# Mutating a minibinder against a Lactococcus thioesterase

The target is a PaaI family thioesterase from Lactococcus. The sequence used here may be one domain of the protein.

Target sequence: MTLIEQLDIQNLVLTPTGFTAQMPLGDFHAQPQGFLNGGATLAFAEVAAGMASNFLLDDKHFAVGQAVNGNHLNPTKAAGILFAQGLLLHKGGRTHVWELKFTDAREVLVAQATVTNAIVAKRYE

Starting binder, 67 residues: ETLAETKARIRRILDRIERFYGPDSPYARKARIMGQHVVAYPDDPQAARFMARLERMLREVEREERQ

The target site combines a loop running from Leu12 to Pro16 with a helical stretch from Asn54 to Leu56, followed by another loop at Leu57 to Asp59. Lys91 lies on a nearby strand. All structures and effects described here come from prediction, with no binding measured.

On the binder's second helix, Lys30, Ile33 and Met34 rest against target Phe55, and His37 meets target Leu14 and Thr15. Binder loop residues Tyr41 and Asp44 touch target Pro16, while Gln46, Phe50 and Arg53 reach target Phe55 from the third helix. Each design is compared with the template, meaning the best sequence so far.

## Design 1: Tyr41 to Trp

Changing Tyr41 to Trp is predicted to stabilize the complex. In the binder's loop, tyrosine covers target Thr15 and Pro16. The larger indole keeps these contacts and extends to target Val13 and Leu14, so broader packing is the likely benefit. This design becomes the template.

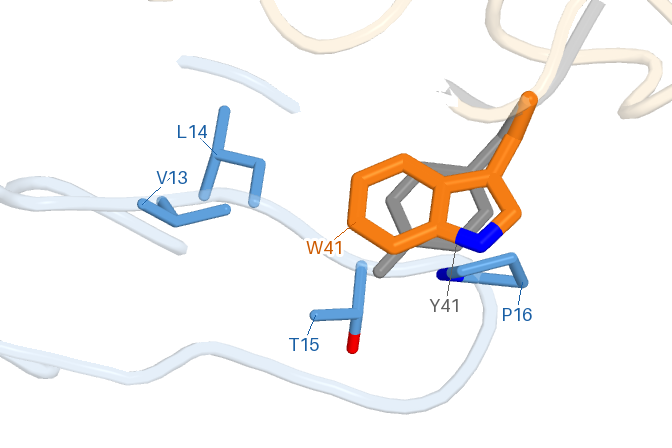
Tyr41 to Trp beside target Val13 to Pro16, with the old side chain gray, the new one orange and target residues blue. The close-ups each come from a single predicted structure, whose polar contacts are dashed; a bond that most other predictions lack is treated as absent in the text.

## Design 2: Lys30 to Arg, Asp44 to Glu, Gln46 to Lys, Arg49 to Ser

The calculation strongly disfavors these mutations and cannot place the binder reliably. In the template, Lys30 and Asp44 touch target Phe55 and Pro16, while Gln46 and Arg49 hydrogen bond to the backbone of target Phe55 and Leu56, respectively. Serine may be too short to replace arginine, but no mutation can be singled out.

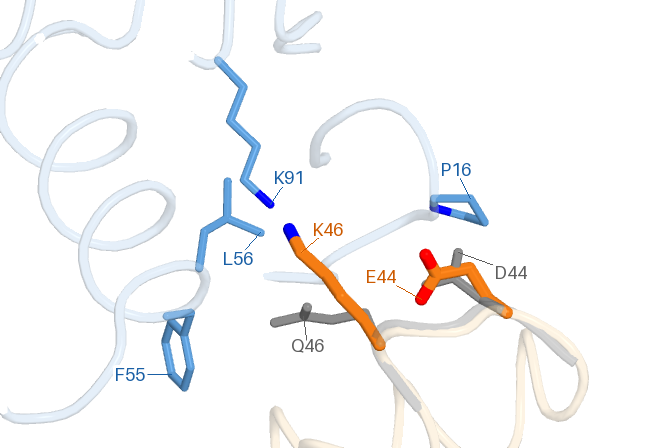
Asp44 to Glu and Gln46 to Lys, overlaid on the template's pose, with target Pro16, Phe55, Leu56 and Lys91.

## Design 3: His37 to Phe, Trp41 to Tyr, Gln46 to Leu, Arg53 to Lys

Together, these mutations are predicted to stabilize the complex. Phe37 gives up histidine's hydrogen bond to the backbone of target Leu14 and lies against Leu14, Thr15 and Pro16. Tyr41 returns to its narrower footprint, and Ile33 loses touch with target Leu14.

On the third helix, positions 46 and 53 both release the backbone of target Phe55. Leu46 now leans on target Leu56, while Lys53 and the unchanged Arg56 form salt bridges with target Asp59. Nonpolar packing and charge pairing plausibly outweigh the lost hydrogen bonds, though the credit belongs to the group. All four mutations pass into the template.

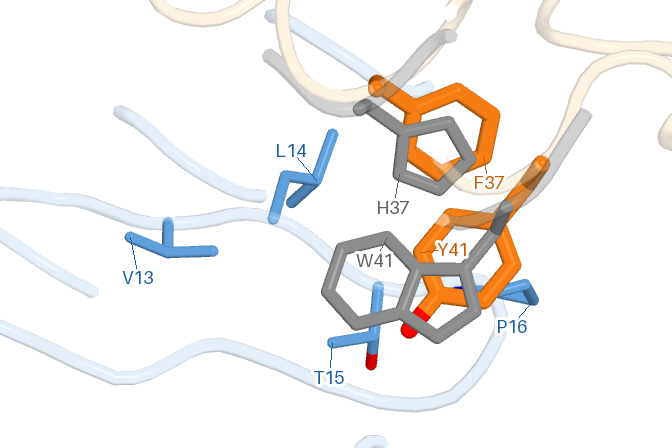
Trp41 to Tyr and His37 to Phe beside target Val13 to Pro16.

## Design 4: Arg49 to His

Histidine in place of Arg49 is favored by the calculation. Arginine hydrogen bonds to the backbone of target Leu56, and histidine adds that of Phe55. Meanwhile, Lys53 moves from target Asp59 to the backbone of Leu57, and Ile33 regains target Leu14. The compact imidazole may fit the end of the target helix better, since helix ends tend to expose backbone carbonyls. His49 joins the template.

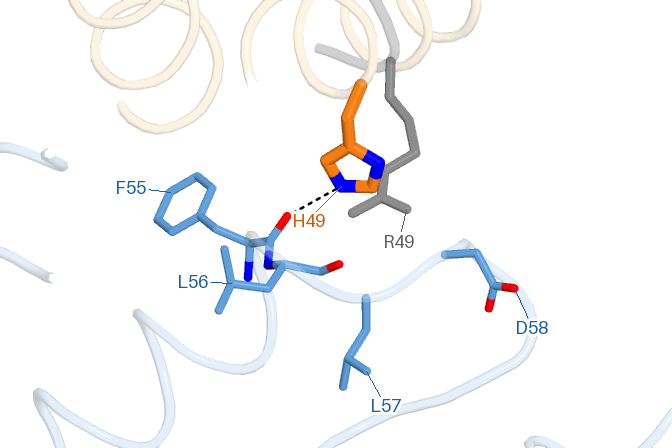
Arg49 to His near target Phe55, Leu56, Leu57 and Asp58.

## Design 5: Phe37 to Gly

Replacing Phe37 with Gly is predicted to destabilize the complex severely. The ring covering target Leu14, Thr15 and Pro16 is gone, and no dependable binding arrangement emerges. Glycine offers no side chain for packing and may also loosen the second helix.

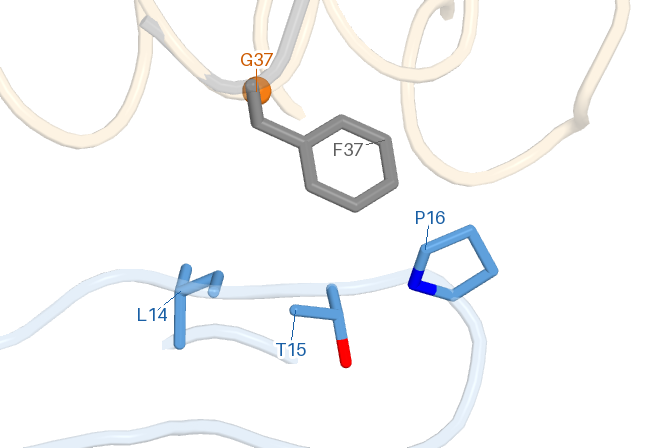
Phe37 to Gly, overlaid on the template's pose, with target Leu14, Thr15 and Pro16.

## Design 6: Lys30 to Gln, Met34 to Lys, Tyr41 to Phe, Leu46 to Val

This combination is heavily disfavored, leaving the binder's position uncertain. The original residues touch target Phe55 (Lys30 and Met34), Thr15 and Pro16 (Tyr41), and Leu56 (Leu46). A new charge beside Phe55 or a shorter reach toward Leu56 could each be costly.

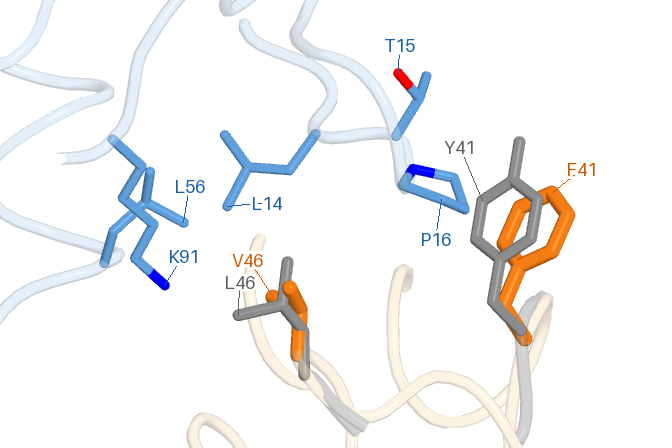
Tyr41 to Phe and Leu46 to Val, overlaid on the template's pose, with target Leu14 to Pro16, Leu56 and Lys91.

## Design 7: Met34 to Phe, Tyr41 to Leu, Asp44 to Glu, Arg56 to Asn

A large destabilization is predicted for this set, with no trustworthy pose. It puts a rigid ring where Met34 meets target Phe55, alters both loop residues touching target Pro16, and removes the charge that binder Arg56 pairs with target Asp59. These effects cannot be separated.

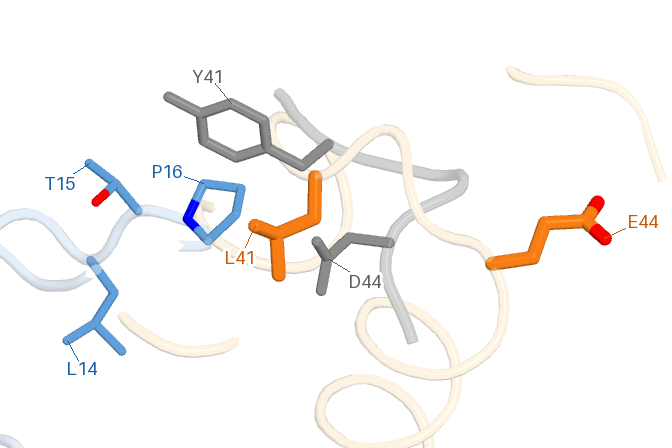
Tyr41 to Leu and Asp44 to Glu, overlaid on the template's pose, with target Leu14, Thr15 and Pro16.

## Design 8: Leu3 to Ala, Arg11 to Ala, Met34 to Leu, Asp44 to Glu

The calculation disfavors these mutations. Leu34 still touches target Phe55, and Glu44 still touches Pro16. Positions 3 and 11, on the first helix, make no lasting target contact before or after. The contacts do not explain the loss, and the template stands.

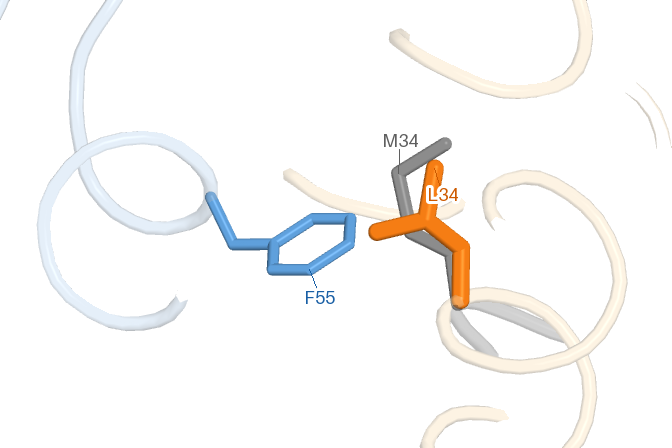
Met34 to Leu beside target Phe55.

## Design 9: Tyr41 to Gln

Glutamine at position 41 is predicted to destabilize the complex greatly. Tyrosine's ring lies against target Thr15 and Pro16, whereas the mutant finds no convincing placement. Since tryptophan also serves here, a broad aromatic face probably matters, and a flexible amide cannot supply one.

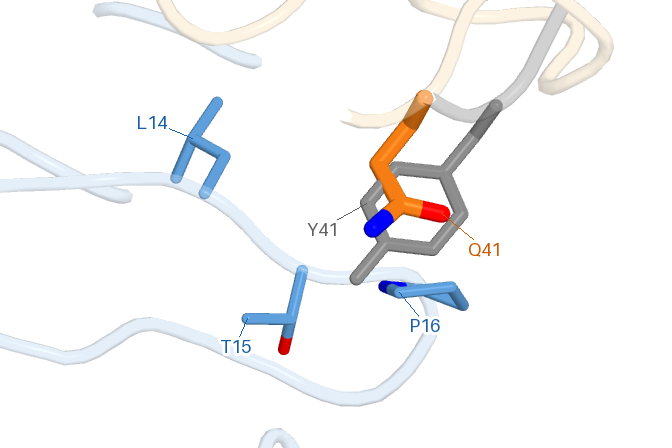
Tyr41 to Gln beside target Leu14, Thr15 and Pro16.

## Design 10: Phe37 to Met

The mutation of Phe37 to Met is strongly disfavored. Methionine is hydrophobic, yet the pose becomes unreliable without the ring over target Leu14 to Pro16. Both histidine and phenylalanine support an interface here, which suggests that a flat, rigid shape counts for more than hydrophobicity alone.

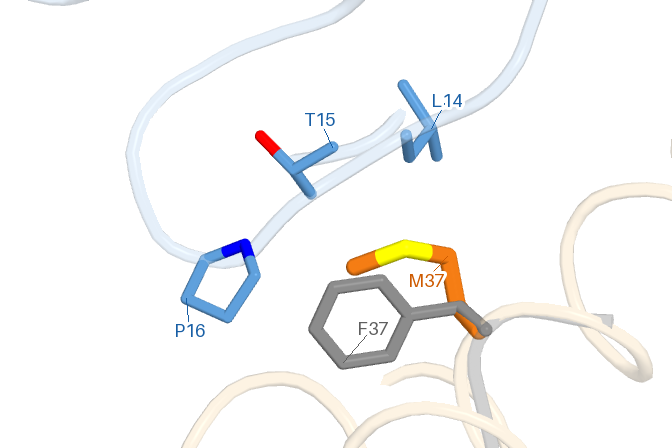
Phe37 to Met, overlaid on the template's pose, with target Leu14, Thr15 and Pro16.

## Design 11: Phe37 to Trp, Tyr41 to Lys, Leu46 to Gln, Phe50 to Leu

These mutations are predicted to destabilize the complex sharply, and the docking is unresolved. The aromatic residues facing the target's Leu14 to Pro16 loop all change, including Phe50, which spans target Leu14 and Phe55. The leucine against target Leu56 also turns polar. With so much altered, Trp37 cannot be judged individually.

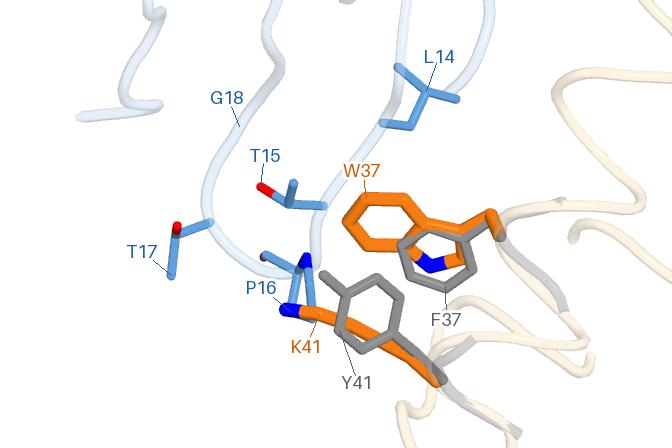
Phe37 to Trp and Tyr41 to Lys, overlaid on the template's pose, with target Leu14 to Gly18.

## Design 12: Lys30 to Met, Phe37 to Gln, Asp44 to Ile, Lys53 to Thr

The calculation disfavors this group by a wide margin and settles on no clear pose. Besides changing contacts with target Phe55 and Pro16, it shortens the side chain that reaches the backbone of target Leu57. Losing the Phe37 ring may be enough, judging from the glycine and methionine mutants.

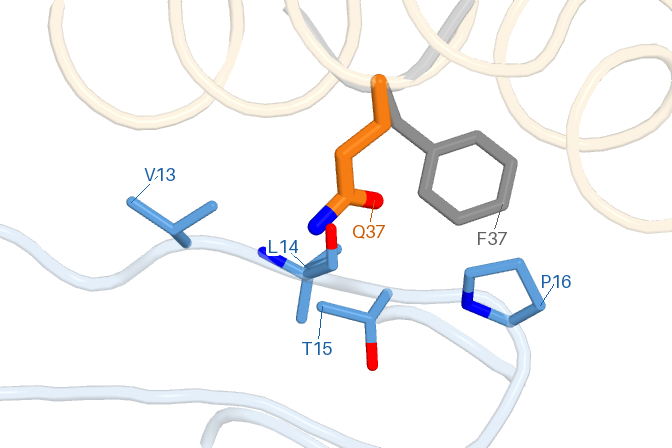
Phe37 to Gln, overlaid on the template's pose, with target Val13 to Pro16.

## Design 13: Ala40 to Glu

Mutating Ala40 to Glu leaves the predicted stability essentially unchanged. Neither side chain, at the end of the second helix, makes persistent contact with the target, which probably explains why the charge is tolerated. The template keeps alanine.

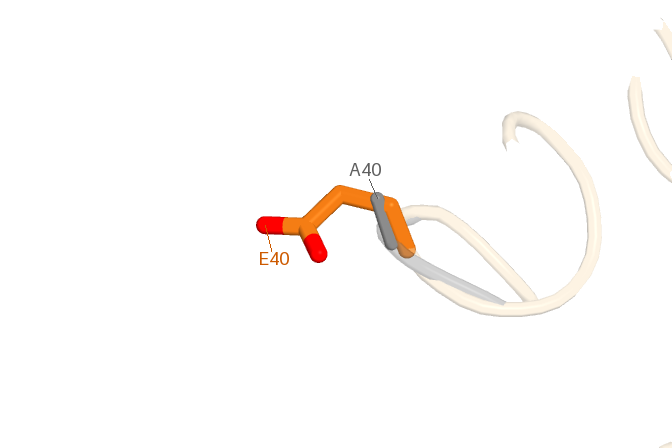
Ala40 to Glu, with no target residue near enough to be drawn.

## Design 14: Lys30 to Tyr, Tyr41 to Phe, Asp44 to Tyr, His49 to Arg

This set is predicted to destabilize the complex substantially. Tyr30 still meets target Phe55, Phe41 covers Thr15 and Pro16, and Tyr44 touches Pro16, so the new rings gain no partners. Arg49 holds the backbone of target Leu56 but loses that of Phe55. Reversing the mutation of design 4 likely contributes, though it may not explain the whole drop.

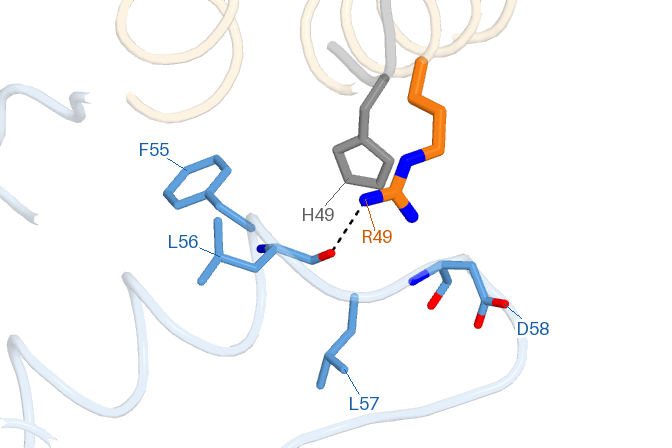
His49 to Arg near target Phe55, Leu56, Leu57 and Asp58.

## Design 15: Ile33 to Met

Exchanging Ile33 for Met is strongly disfavored by the calculation. From the second helix, isoleucine touches target Leu12, Leu14 and Phe55, while methionine misses Leu14. The branched side chain may fill this hydrophobic patch more snugly. However, design 3 is favored despite losing the same contact, so that loss is probably only part of the explanation.

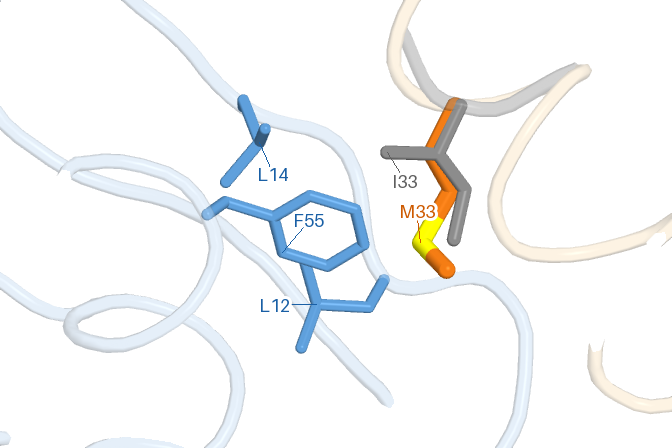
Ile33 to Met among target Leu12, Leu14 and Phe55.

## Design 16: Lys53 to Val

With valine replacing Lys53, the complex is predicted to be far less stable. Lysine hydrogen bonds to the backbone of target Leu57, but valine makes no sustained contact. His49 also loses its bonds to the backbone of target Phe55 and Leu56, suggesting that these neighbors on the third helix work together.

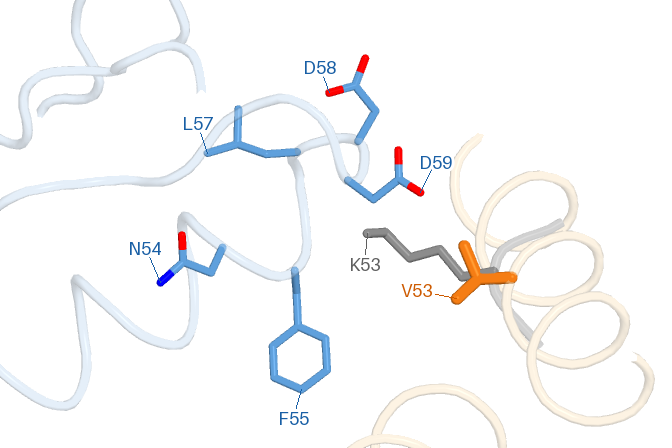
Lys53 to Val near target Asn54, Phe55 and Leu57 to Asp59.

## Design 17: Lys53 to Tyr

Tyrosine at position 53 is also heavily disfavored. Despite its length and hydroxyl, it fails to replace lysine's bond to target Leu57, and His49 again releases the target backbone. The position appears to need a flexible, positively charged donor, as lysine and the original arginine both are.

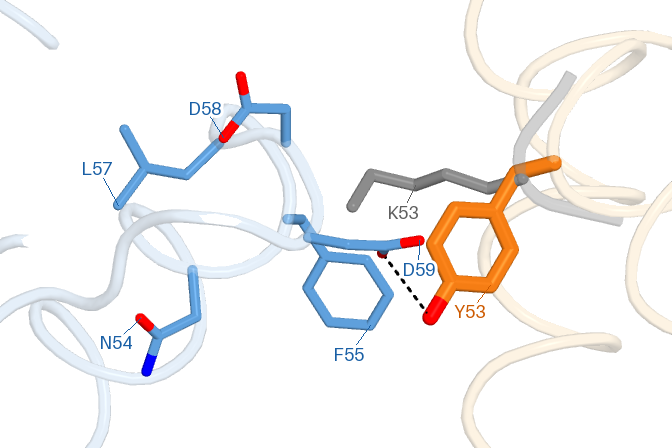
Lys53 to Tyr near target Asn54, Phe55 and Leu57 to Asp59.

## Design 18: Lys30 to Glu, Tyr41 to Glu, Asp44 to Phe, Phe50 to Tyr

The calculation predicts major destabilization for these mutations, and the binding mode is left in doubt. Acidic side chains replace those touching target Phe55 and the Thr15 to Pro16 segment, a ring replaces Asp44 beside Pro16, and position 50 gains a hydroxyl near target Leu14 and Phe55. Added polarity against largely nonpolar surfaces is a plausible cause, though no mutation is isolated.

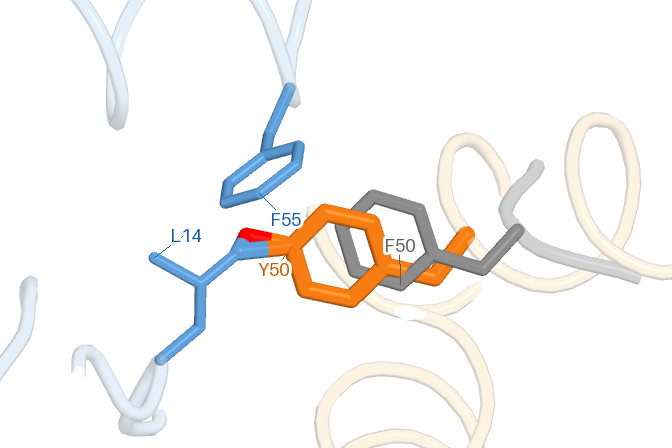
Phe50 to Tyr beside target Leu14 and Phe55.

## Design 19: Arg56 to Gln

Changing binder Arg56 to Gln is neither clearly favored nor disfavored. The salt bridge from the third helix to target Asp59 becomes a hydrogen bond, so a neutral polar partner seems sufficient. The template retains arginine.

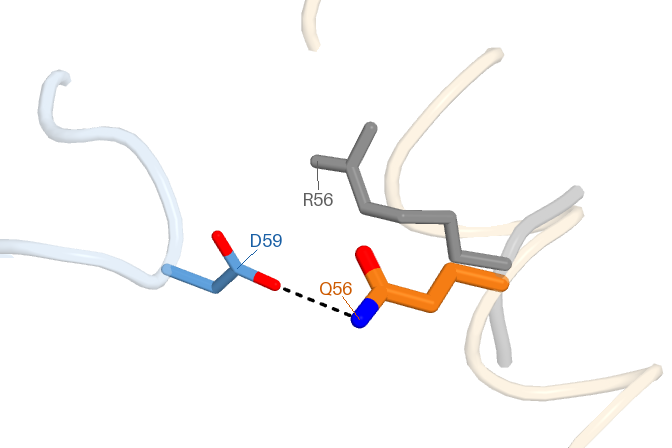
Arg56 to Gln beside target Asp59.

## The resulting binder

Design 4 is the best overall. It differs from the start by His37 to Phe, Gln46 to Leu, Arg49 to His and Arg53 to Lys. The calculation favors it strongly over the starting binder and models its interface with confidence.

Final sequence: ETLAETKARIRRILDRIERFYGPDSPYARKARIMGQFVVAYPDDPLAAHFMAKLERMLREVEREERQ

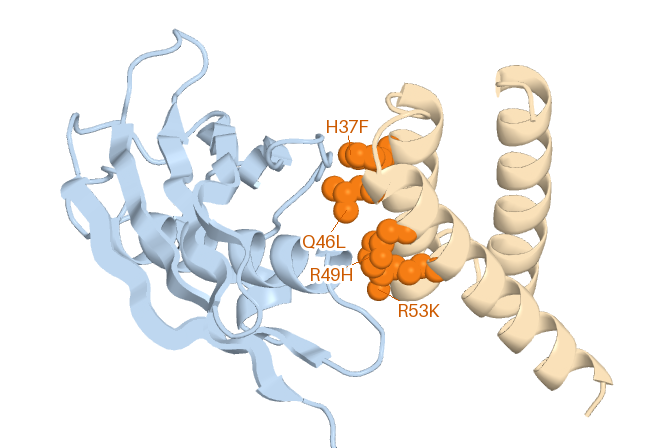
The whole final complex, with the target pale blue, the binder pale orange and side chains that differ from the start as orange spheres.

## What this target wants from a binder

Over the target's Leu14 to Pro16 loop, the predictions favor aromatic rings: Phe at binder position 37, and Tyr or Trp at 41. Against target Leu12, Leu14 and Phe55, they favor the branched Ile33. Lys30, Met34, Asp44, Leu46 and Phe50 complete the packing, although none is tested alone.

Around the end of the target helix, the predictions favor hydrogen bond donors that reach the backbone: His49 for target Phe55 and Leu56, and Lys53 for Leu57. Binder position 56 accepts Arg or Gln opposite target Asp59, and position 40 tolerates Glu.

The mutations to avoid, according to the predictions, are Gly or Met at 37, Gln at 41, Met at 33, and Val or Tyr at 53. In each, a side chain whose shape or bonding appears matched to the target gives way to one that seems unable to do the same job.